Antibody substitutions against a DUF465 domain-containing protein

Our target is a DUF465 domain-containing protein from Sphingomonadales: MSHTPHELVDLFPLATQKIHDLKQSDTHFATLADRYHMLNRHIHRIDTGIEAASDDRTEALKKERLSLLDAVSAALDHAPPSAS

We start from this antibody Fv, with its heavy chain (HC) and light chain (LC) each numbered sequentially: VH: QVQLVQSGAEVKKPGASVKVSCKASGYNFLYSYLNWVRQAPGQGLEWMGDIFIEFGYTIYDKKFQGRVTMTRDTSISTAYMELSRLRSDDTAVYYCARLAQSGSAAFSIDVWGQGTTVTVSS VL: DIQMTQSPSFLSASVGDRVTITCRASQGIEDELAWYQQKPEKAPKRLIYAADNLASGVPSRFSGSGSGTEFTLTISSLQPEDFATYYCQQYFGIPPTFGQGTKLEIK

A model of the two together, with the target as the first chain:
């Protein structure tokens, strides 16, 4: 099974533990991250031809994914470093 | 307690528009997704779209693209669904519905509004 | 779109019976499936999420199973308040889609 590209751990490899900790402690962050994963999985299925979608639908999904990524990035920049 | 309270029943003529409101209470409205789902008389459930409240981003089912607009006013914890160019087959109960927020439940619907009956007749 | 097909569409049963309702997805959806109960003139209520997790406040006589493309909802001993219409819903893809429903009536 091939790896789904653009996962948060791929994009923020030095913050993997921080992402995990925030998903446990911050419901807002968890909401953003969960939606990102769902959209990313769906977009990957469209990009690889497993699922059909119109150009307009694909563009809307990609715009939301980018906005979620910006929000996740901002949250990671403002959160204190993980203690462990 | 978490509640979604919707606006009252509407009767419309073909070609008109309807705007249904959904007032949320008992949870953090800003950090949530709301779905709109409709049900024609004697029929099953039909997903119309969702809105991420914080940013106002929407995804609509292709059946409703171009006729539906989902918005919100965060200052009064209220979401809206507007459907334009109404036809008789738009007669249905319209529900707002909150997606569960995290864990293995995420994106299932955990809270439904009471429903708003919209009747479209000539 | 991912199509969800329920069977049976209509089921007649007696209090105390064990009933099973099935839901088939047109493609794999892992375990991202919920079951809802709807009584006449009421909003649906979530019973099961993630295929086999009981929602809070739902009686233990309800259970779910399955993964991939085939899923079941089971009521182990039917009670008078269980006569309703039941819907499955996948939330793996966009749009999330519902089965056509199974109406469970008193025999």
């Amino acid at each position: 099974m091939s790896h789904t590209p653009h996962e948060l751990v791929d994009l923020f490899p030095l913050a993997t533990q921080k992402i995990h900790d925030l998903k446990q402690s911050d419901t807002h962050f968890a909401t953003l991250a969960d939606r990102y994963h769902m959209l990313n999985r769906h977009i990957h299925r469209i990009d690889t031809g497993i699922e059909a979608a119109s150009d307009d639908r694909t563009e809307a999904l990609k715009k939301e994914r980018l906005s979620l990524l910006d929000a996740v990035s901002a949250a990671l920049d403002h959160a204190p470093p993980s203690a462990s | 307690q978490v509640q979604l309270v919707q606006s009252g029943a509407e009767v419309k003529k073909p070609g008109a528009s309807v705007k249904v409101s959904c007032k949320a209470s008992g949870y953090n409205f800003l950090y949530s997704y709301l779905n709109w789902v409709r049900q024609a008389p004697g029929q099953g459930l039909e997903w119309m779209g969702d809105i991420f409240i914080e940013f106002g981003y929407t995804i609509y089912d292709k059946k409703f693209q171009g006729r539906v607009t989902m918005t919100r006013d965060t200052s009064i914890s209220t979401a809206y669904m507007e459907l334009s160019r109404l036809r008789s087959d738009d007669t249905a109960v319209y529900y707002c519905a909150r997606l569960a927020q995290s864990g293995s439940a995420a994106f299932s619907i955990d809270v439904w509004g009471q429903g708003t009956t919209v009747t479209v007749s000539s | 779109d991912i199509q969800m097909t329920q069977s049976p569409s209509f089921l007649s049963a007696s209090v105390g019976d064990r009933v099973t309702i099935t839901c088939r997805a047109s493609q794999g959806i892992e375990d991202e499936l919920a079951w809802y109960q709807q009584k006449p003139e009421k909003a649906p209520k979530r019973l099961i999420y993630a295929a086999d997790n009981l929602a809070s406040g739902v009686p233990s006589r309800f259970s779910g199973s399955g993964s991939g493309t085939e899923f079941t909802l089971t009521i182990s001993s039917l009670q008078p308040e269980d006569f309703a219409t039941y819907y499955c819903q996948q939330y793996f893809g966009i749009p999330p889609t519902f089965g056509q429903g199974t109406k469970l009536e008193i025999k």

Every structure here is predicted, and every verdict on binding is computed from those structures rather than measured.

Round one puts phenylalanine in place of HC Tyr33 and lysine in place of HC Phe52. Set against the starting design, our reference, its predicted binding is far inferior. HC Tyr33 lies against target Thr31 and Arg35 and hydrogen-bonds to Glu64, while HC Phe52 meets target Leu32 and Leu68. The variant cannot be placed reliably, and a charge beside those leucines is a plausible cause.

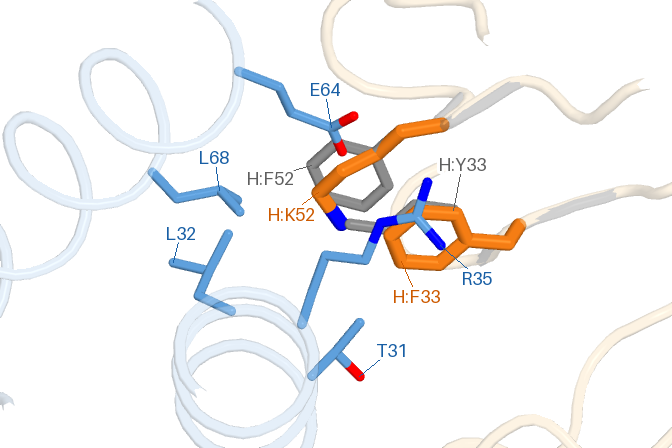
HC Phe33 and Lys52 are overlaid near target Leu32, Arg35 and Leu68, with old side chains gray, new ones orange and the target blue. Only one of the repeated predictions is pictured each time, with dashes for its possible hydrogen bonds; the text follows the consensus of the predictions, so the two can differ.

Round two has glutamine in place of HC Tyr33, tyrosine in place of HC Glu54 and histidine in place of HC Phe107. This greatly hinders predicted binding, leaving no dependable pose. In the reference, HC Glu54 hydrogen-bonds to target His28, and HC Phe107, in CDR-H3, covers target Asp34, Arg35 and Met38. A more polar ring may cover them poorly.

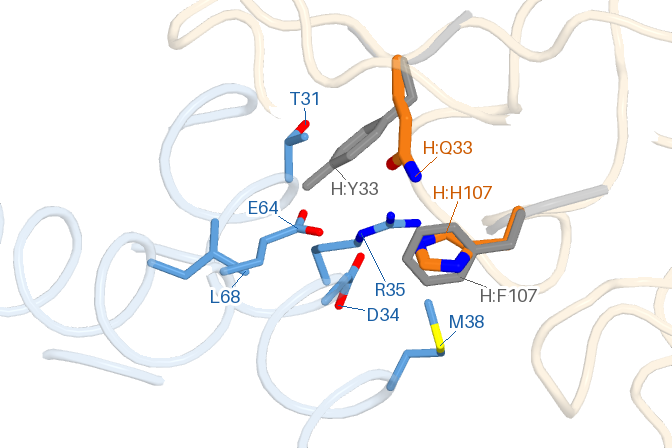
HC His107 and Gln33 are overlaid near target Arg35, Met38 and Glu64.

Round three brings histidine in place of HC Tyr31, aspartate in place of HC Phe107 and alanine in place of LC Gly93. The modelled association is much weaker than the reference's, and its geometry uncertain. HC Tyr31 rests on target His28, and LC Gly93 only grazes target His42. The new aspartate could be repelled by target Asp34.

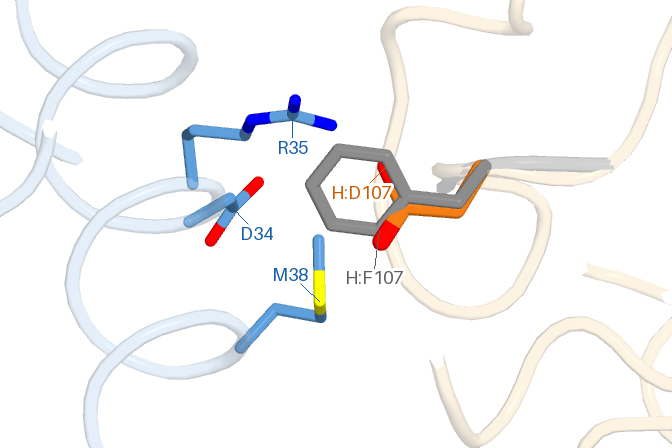
HC Asp107 is overlaid near target Asp34, Arg35 and Met38.

Round four, all on HC, puts glutamate in place of Tyr31, leucine in place of Tyr57, histidine in place of Gly103 and aspartate in place of Phe107. This seems to hurt predicted binding badly, and no credible complex emerges. The suspect aspartate recurs, and leucine cannot make HC Tyr57's hydrogen bond to target Ser67.

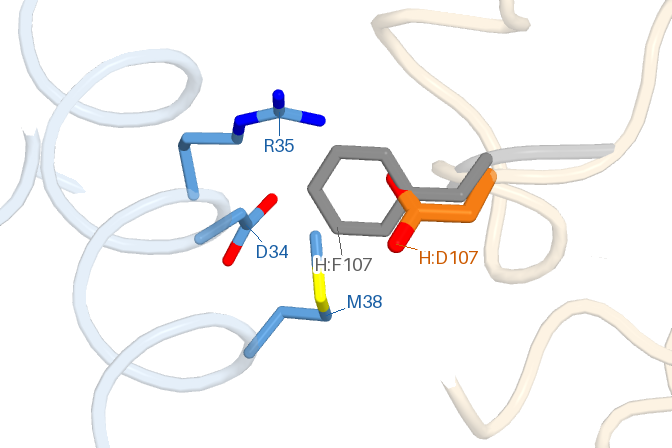
Target Asp34, Arg35 and Met38 appear with the superimposed HC Asp107.

Round five, again on HC, has tryptophan in place of Tyr33, arginine in place of Asp50, glutamate in place of Phe55 and proline in place of Ile59. Predicted binding proves far inferior, with no settled pose. HC Asp50 forms a salt bridge with target Arg35, so arginine would bring like charges together. Glutamate would also put a charge where HC Phe55 meets target Ala71.

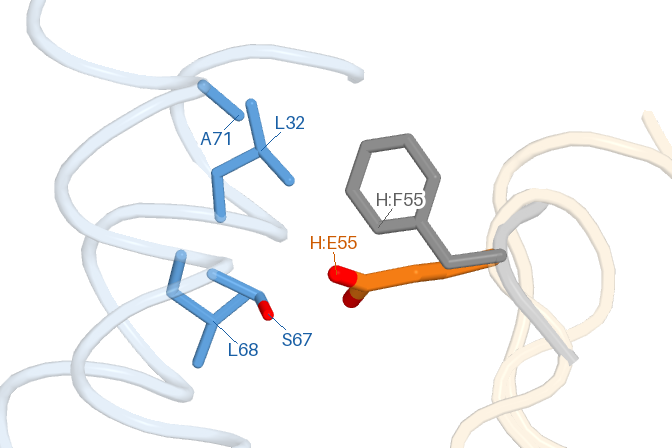
HC Glu55 is overlaid near target Leu32, Leu68 and Ala71.

Round six puts asparagine in place of HC Asp50, glycine in place of HC Phe55 and proline in place of HC Phe107. This severely hinders computed binding. The salt-bridging charge and both rings disappear together, so we cannot say which loss leaves the pose unresolved.

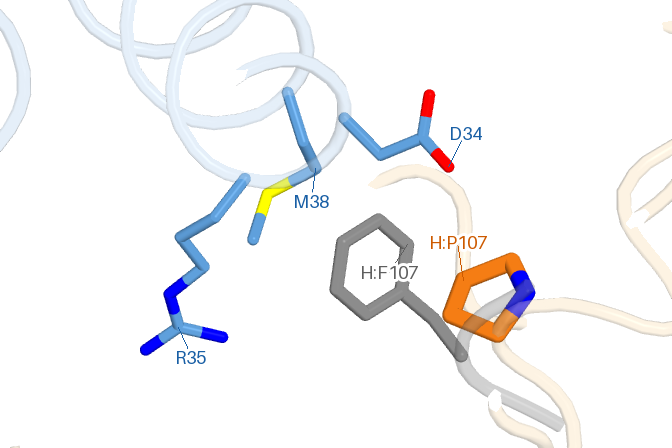
HC Pro107 is overlaid near target Asp34, Arg35 and Met38.

Round seven has arginine in place of HC Glu54 and alanine in place of HC Gly103. The predicted hold is much weaker, and the placement unreliable. HC Gly103 merely brushes target Asp34. Arginine probably cannot reproduce glutamate's hydrogen bond to target His28, though alanine might also constrain CDR-H3.

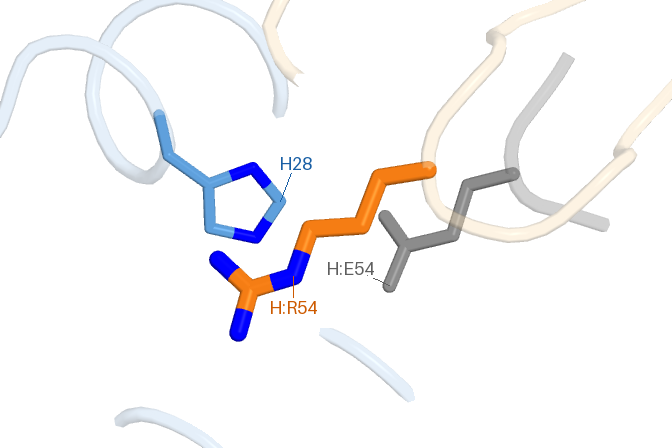
HC Arg54 is shown with target His28.

Round eight brings aspartate in place of HC Tyr33, asparagine in place of HC Ser102, and tryptophan in place of both HC Asp50 and LC Glu32. This appears to hurt modelled binding greatly, and gives no trustworthy pose. HC Ser102 touches target Ala30, but likelier trouble lies in losing the acids that pair with target Arg35 and Arg41.

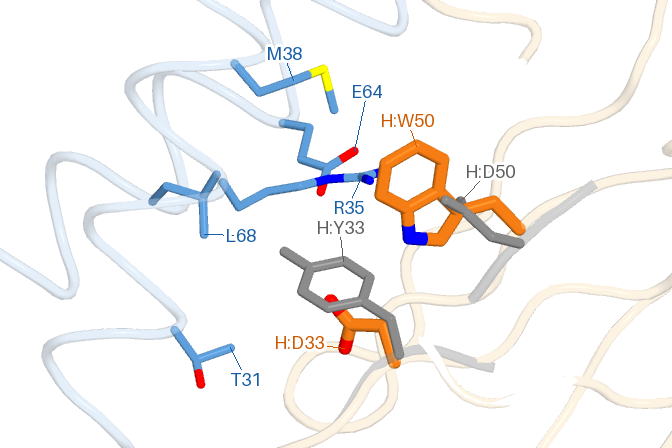
HC Asp33 and Trp50 are overlaid near target Thr31, Arg35 and Glu64.

Round nine puts phenylalanine in place of both HC Ile59 and LC Gly93, and tyrosine in place of LC Phe92. Against the reference, predicted binding is superior, and this becomes our new reference. In CDR-L3, LC Phe93 reaches target Glu51, offering surface that glycine lacks, while the backbone hydrogen bond of LC residue 92 shifts from target Arg41 to Arg45. HC Phe59 only skims target Arg57. The added packing may outweigh contacts lost with target Leu32, Met38 and His42.

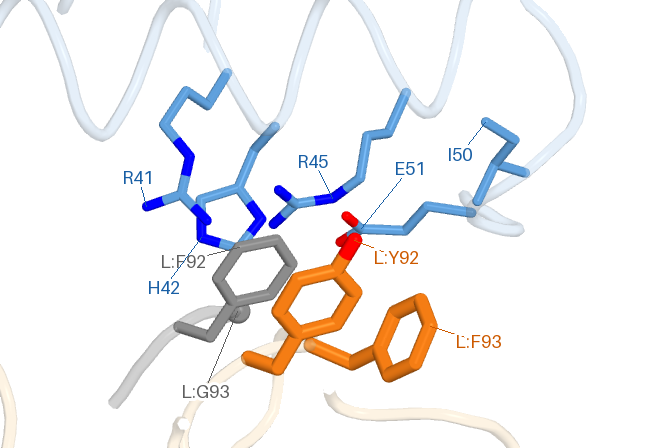
LC Tyr92 and Phe93 are shown with target Arg41, Arg45 and Glu51.

Round ten has methionine in place of HC Phe55, serine in place of HC Ala100 and glutamate in place of LC Tyr92. This strongly hinders predicted binding, and the new contacts are unresolved. HC Ala100 has no regular partner, but HC Phe55 spans target Leu32, Ser67, Leu68 and Ala71, and LC Tyr92 lies along target Arg45. Flexible chains may replace those broad rings poorly.

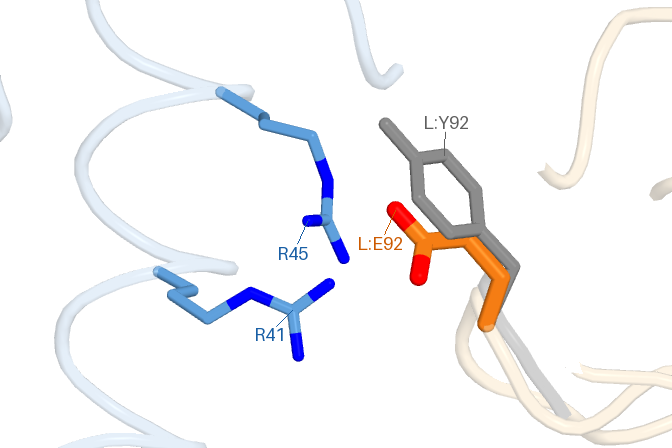
LC Glu92 is overlaid near target Arg41 and Arg45.

Round eleven brings histidine in place of HC Glu54, tryptophan in place of HC Phe107 and glutamine in place of LC Tyr92. The computed association is far weaker, without a convincing pose. The partners of target His28, Met38 and Arg45 all change at once. Tryptophan may be too bulky, but nothing isolates it.

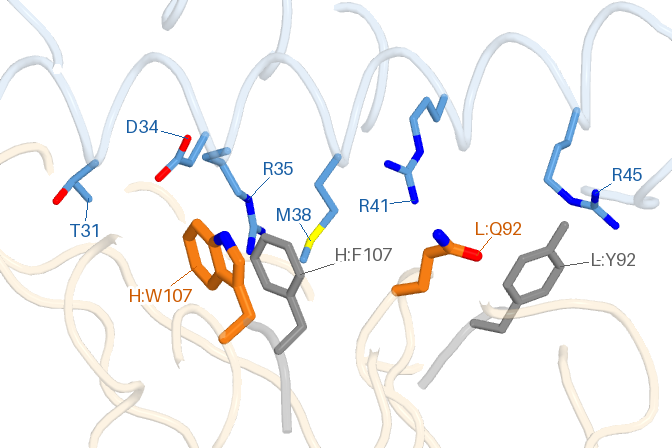
HC Trp107 and LC Gln92 are shown with target Met38, Arg41 and Arg45.

Round twelve puts glutamate in place of HC Ser32, methionine in place of HC Tyr33, tyrosine in place of HC Phe55 and lysine in place of LC Phe93. Predicted binding seems to suffer heavily, and the pose is uncertain. HC Ser32 makes no lasting contact. Removing rings from target Arg35 and Glu51 could be costly, as could a hydroxyl near the target's leucines.

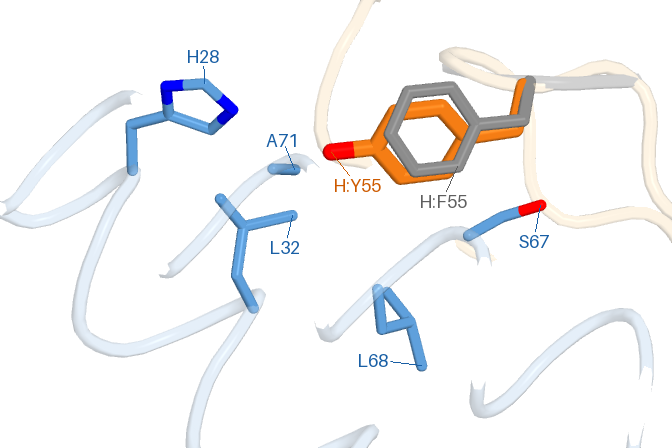
HC Tyr55 is overlaid near target Leu32, Leu68 and Ala71.

Round thirteen has phenylalanine in place of HC Tyr57 and glutamine in place of HC Phe59. Predicted binding is superior to the reference's, so both carry forward. HC Phe57 stays against target Glu64 and Ser67 without the old hydrogen bond. HC Gln59 hydrogen-bonds to target Arg57 and touches Leu61, and the HC Tyr60 backbone also engages that arginine. This closer fit may explain the gain.

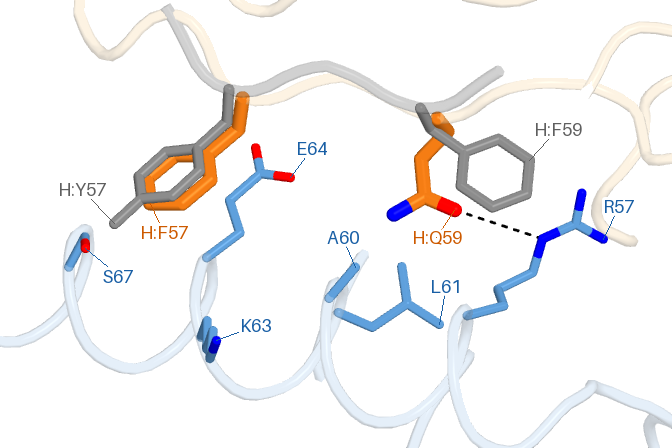
HC Phe57 and Gln59 are shown with target Arg57, Leu61, Glu64 and Ser67.

Round fourteen brings phenylalanine in place of HC Tyr31, methionine in place of HC Ile109, serine in place of LC Phe93 and leucine in place of LC Ile94. Together they help predicted binding and make the new reference. HC Phe31 keeps touching target His28, and HC residue 109 still has no steady partner. LC Ser93 trades packing against target Glu51 for hydrogen bonds to it and Arg45. LC Leu94 leaves target Arg57 and Leu61 for Met38, its backbone bonding to target His42. HC Asp50 also regains its salt bridge, so polar pairing may contribute.

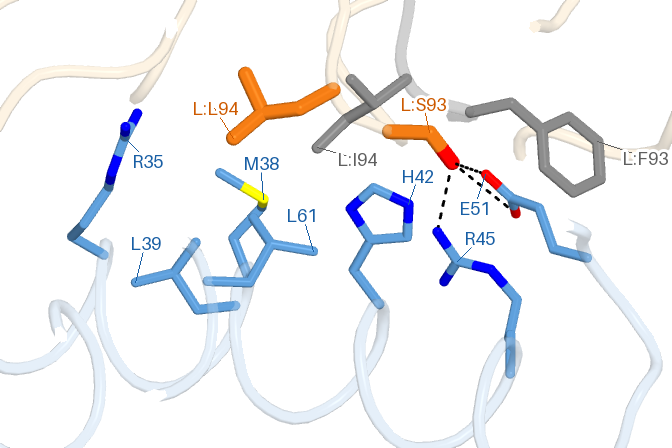
LC Leu94 and Ser93 are shown with target Met38, His42, Arg45 and Glu51.

Round fifteen puts histidine in place of HC Tyr33, isoleucine in place of HC Gln59 and phenylalanine in place of LC Ser93. The modelled hold is stronger, and this variant becomes the reference. HC His33 still lies against target Arg35, HC Ile59 meets target Leu61, and LC Phe93 covers target Ile50 and Glu51. The old side chains' hydrogen bonds vanish, including those to target Glu64, but HC Phe31 and Phe52 both gain contact with target Thr31. Better packing plausibly compensates.

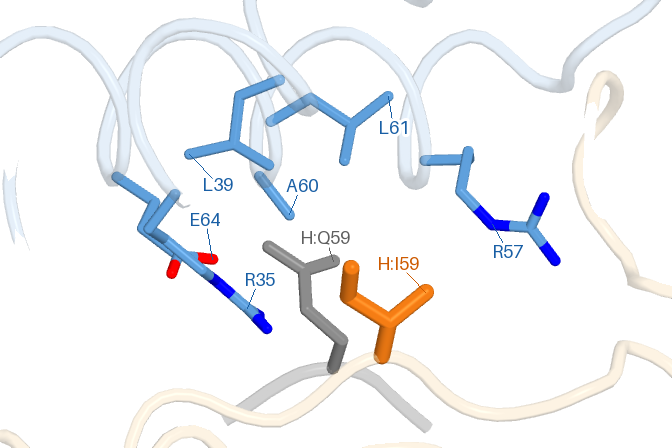
HC Ile59 is shown with target Ala60, Leu61 and Glu64.

Round sixteen has glycine in place of HC Ser102, threonine in place of LC Gln27 and phenylalanine in place of LC Tyr92. This seems not to matter for predicted binding, so the reference stays. HC Gly102 keeps the backbone hydrogen bond to target Asp34 but lacks serine's side-chain bond. LC Thr27 loses the link to target Ile50, while LC Phe92 retains target Arg45 and adds Arg41. Gains and losses may cancel.

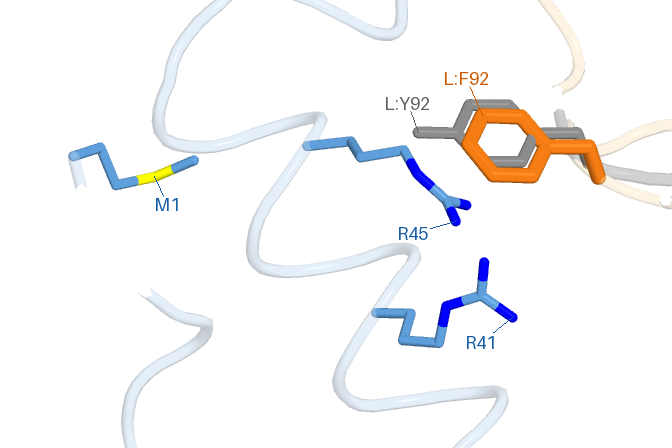
LC Phe92 is shown with target Arg41 and Arg45.

Round seventeen brings tyrosine in place of HC Phe31, aspartate in place of LC Glu30 and valine in place of LC Leu94. Predicted binding is far inferior to the reference's. HC Tyr31 stops packing against target Thr27 and Thr31, though its backbone bonds to the latter. LC Asp30 loses a faint touch on target Arg41, and LC Val94 gives up target Leu61 and Glu51 for Met38. Contacts with target Ile50, Arg57 and Ala71 also go. The interface may have shifted, but these changes do not fully explain so large a drop.

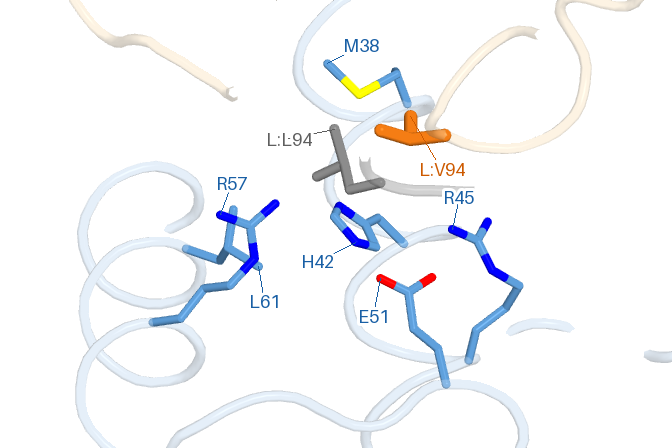
LC Val94 is shown with target Met38, His42, Glu51 and Leu61.

Round eighteen, all on HC, puts leucine in place of both Phe31 and Phe57, histidine in place of Phe52 and arginine in place of Glu54. This greatly hinders predicted binding, and no reliable complex results. HC Phe52 covers target Thr31, Leu32, Arg35 and Leu68, where histidine may be too polar. The leucines offer less flat surface, and target His28 loses its acidic partner.

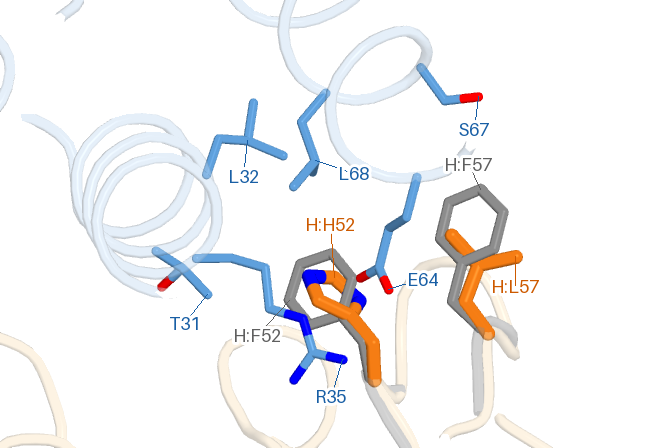
HC His52 and Leu57 are overlaid near target Leu32, Glu64, Ser67 and Leu68.

The best design overall comes from round fifteen, and is predicted to bind far better than the start: VH: QVQLVQSGAEVKKPGASVKVSCKASGYNFLFSHLNWVRQAPGQGLEWMGDIFIEFGFTIYDKKFQGRVTMTRDTSISTAYMELSRLRSDDTAVYYCARLAQSGSAAFSMDVWGQGTTVTVSS VL: DIQMTQSPSFLSASVGDRVTITCRASQGIEDELAWYQQKPEKAPKRLIYAADNLASGVPSRFSGSGSGTEFTLTISSLQPEDFATYYCQQYYFLPPTFGQGTKLEIK

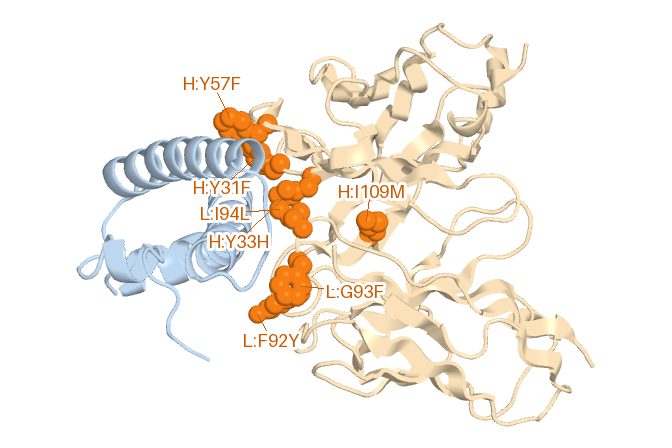
The whole complex shows the target in pale blue, the binder in pale orange and side chains differing from the start as orange spheres.

So what does this target want? The predictions favor rings along its helices: HC Phe31 at target His28, HC Phe52 and Phe55 over target Leu32 and Leu68, HC Phe57 at target Glu64 and Ser67, and HC Phe107 at target Met38. They favor acids at HC Asp50, HC Glu54 and LC Glu32, facing target Arg35, His28 and Arg41. HC His33 and Ile59 add packing at target Arg35 and Leu61.

On LC, they favor tyrosine or phenylalanine at 92 against target Arg45, phenylalanine at 93 against the target's Ile50 and Glu51 loop, although serine also serves, and leucine at 94 by target His42 and Leu61. They disfavor removing those acids or putting charged or polar side chains in place of HC Phe52, Phe55 and Phe107. Because the substitutions always come in groups, each of these preferences remains an inference.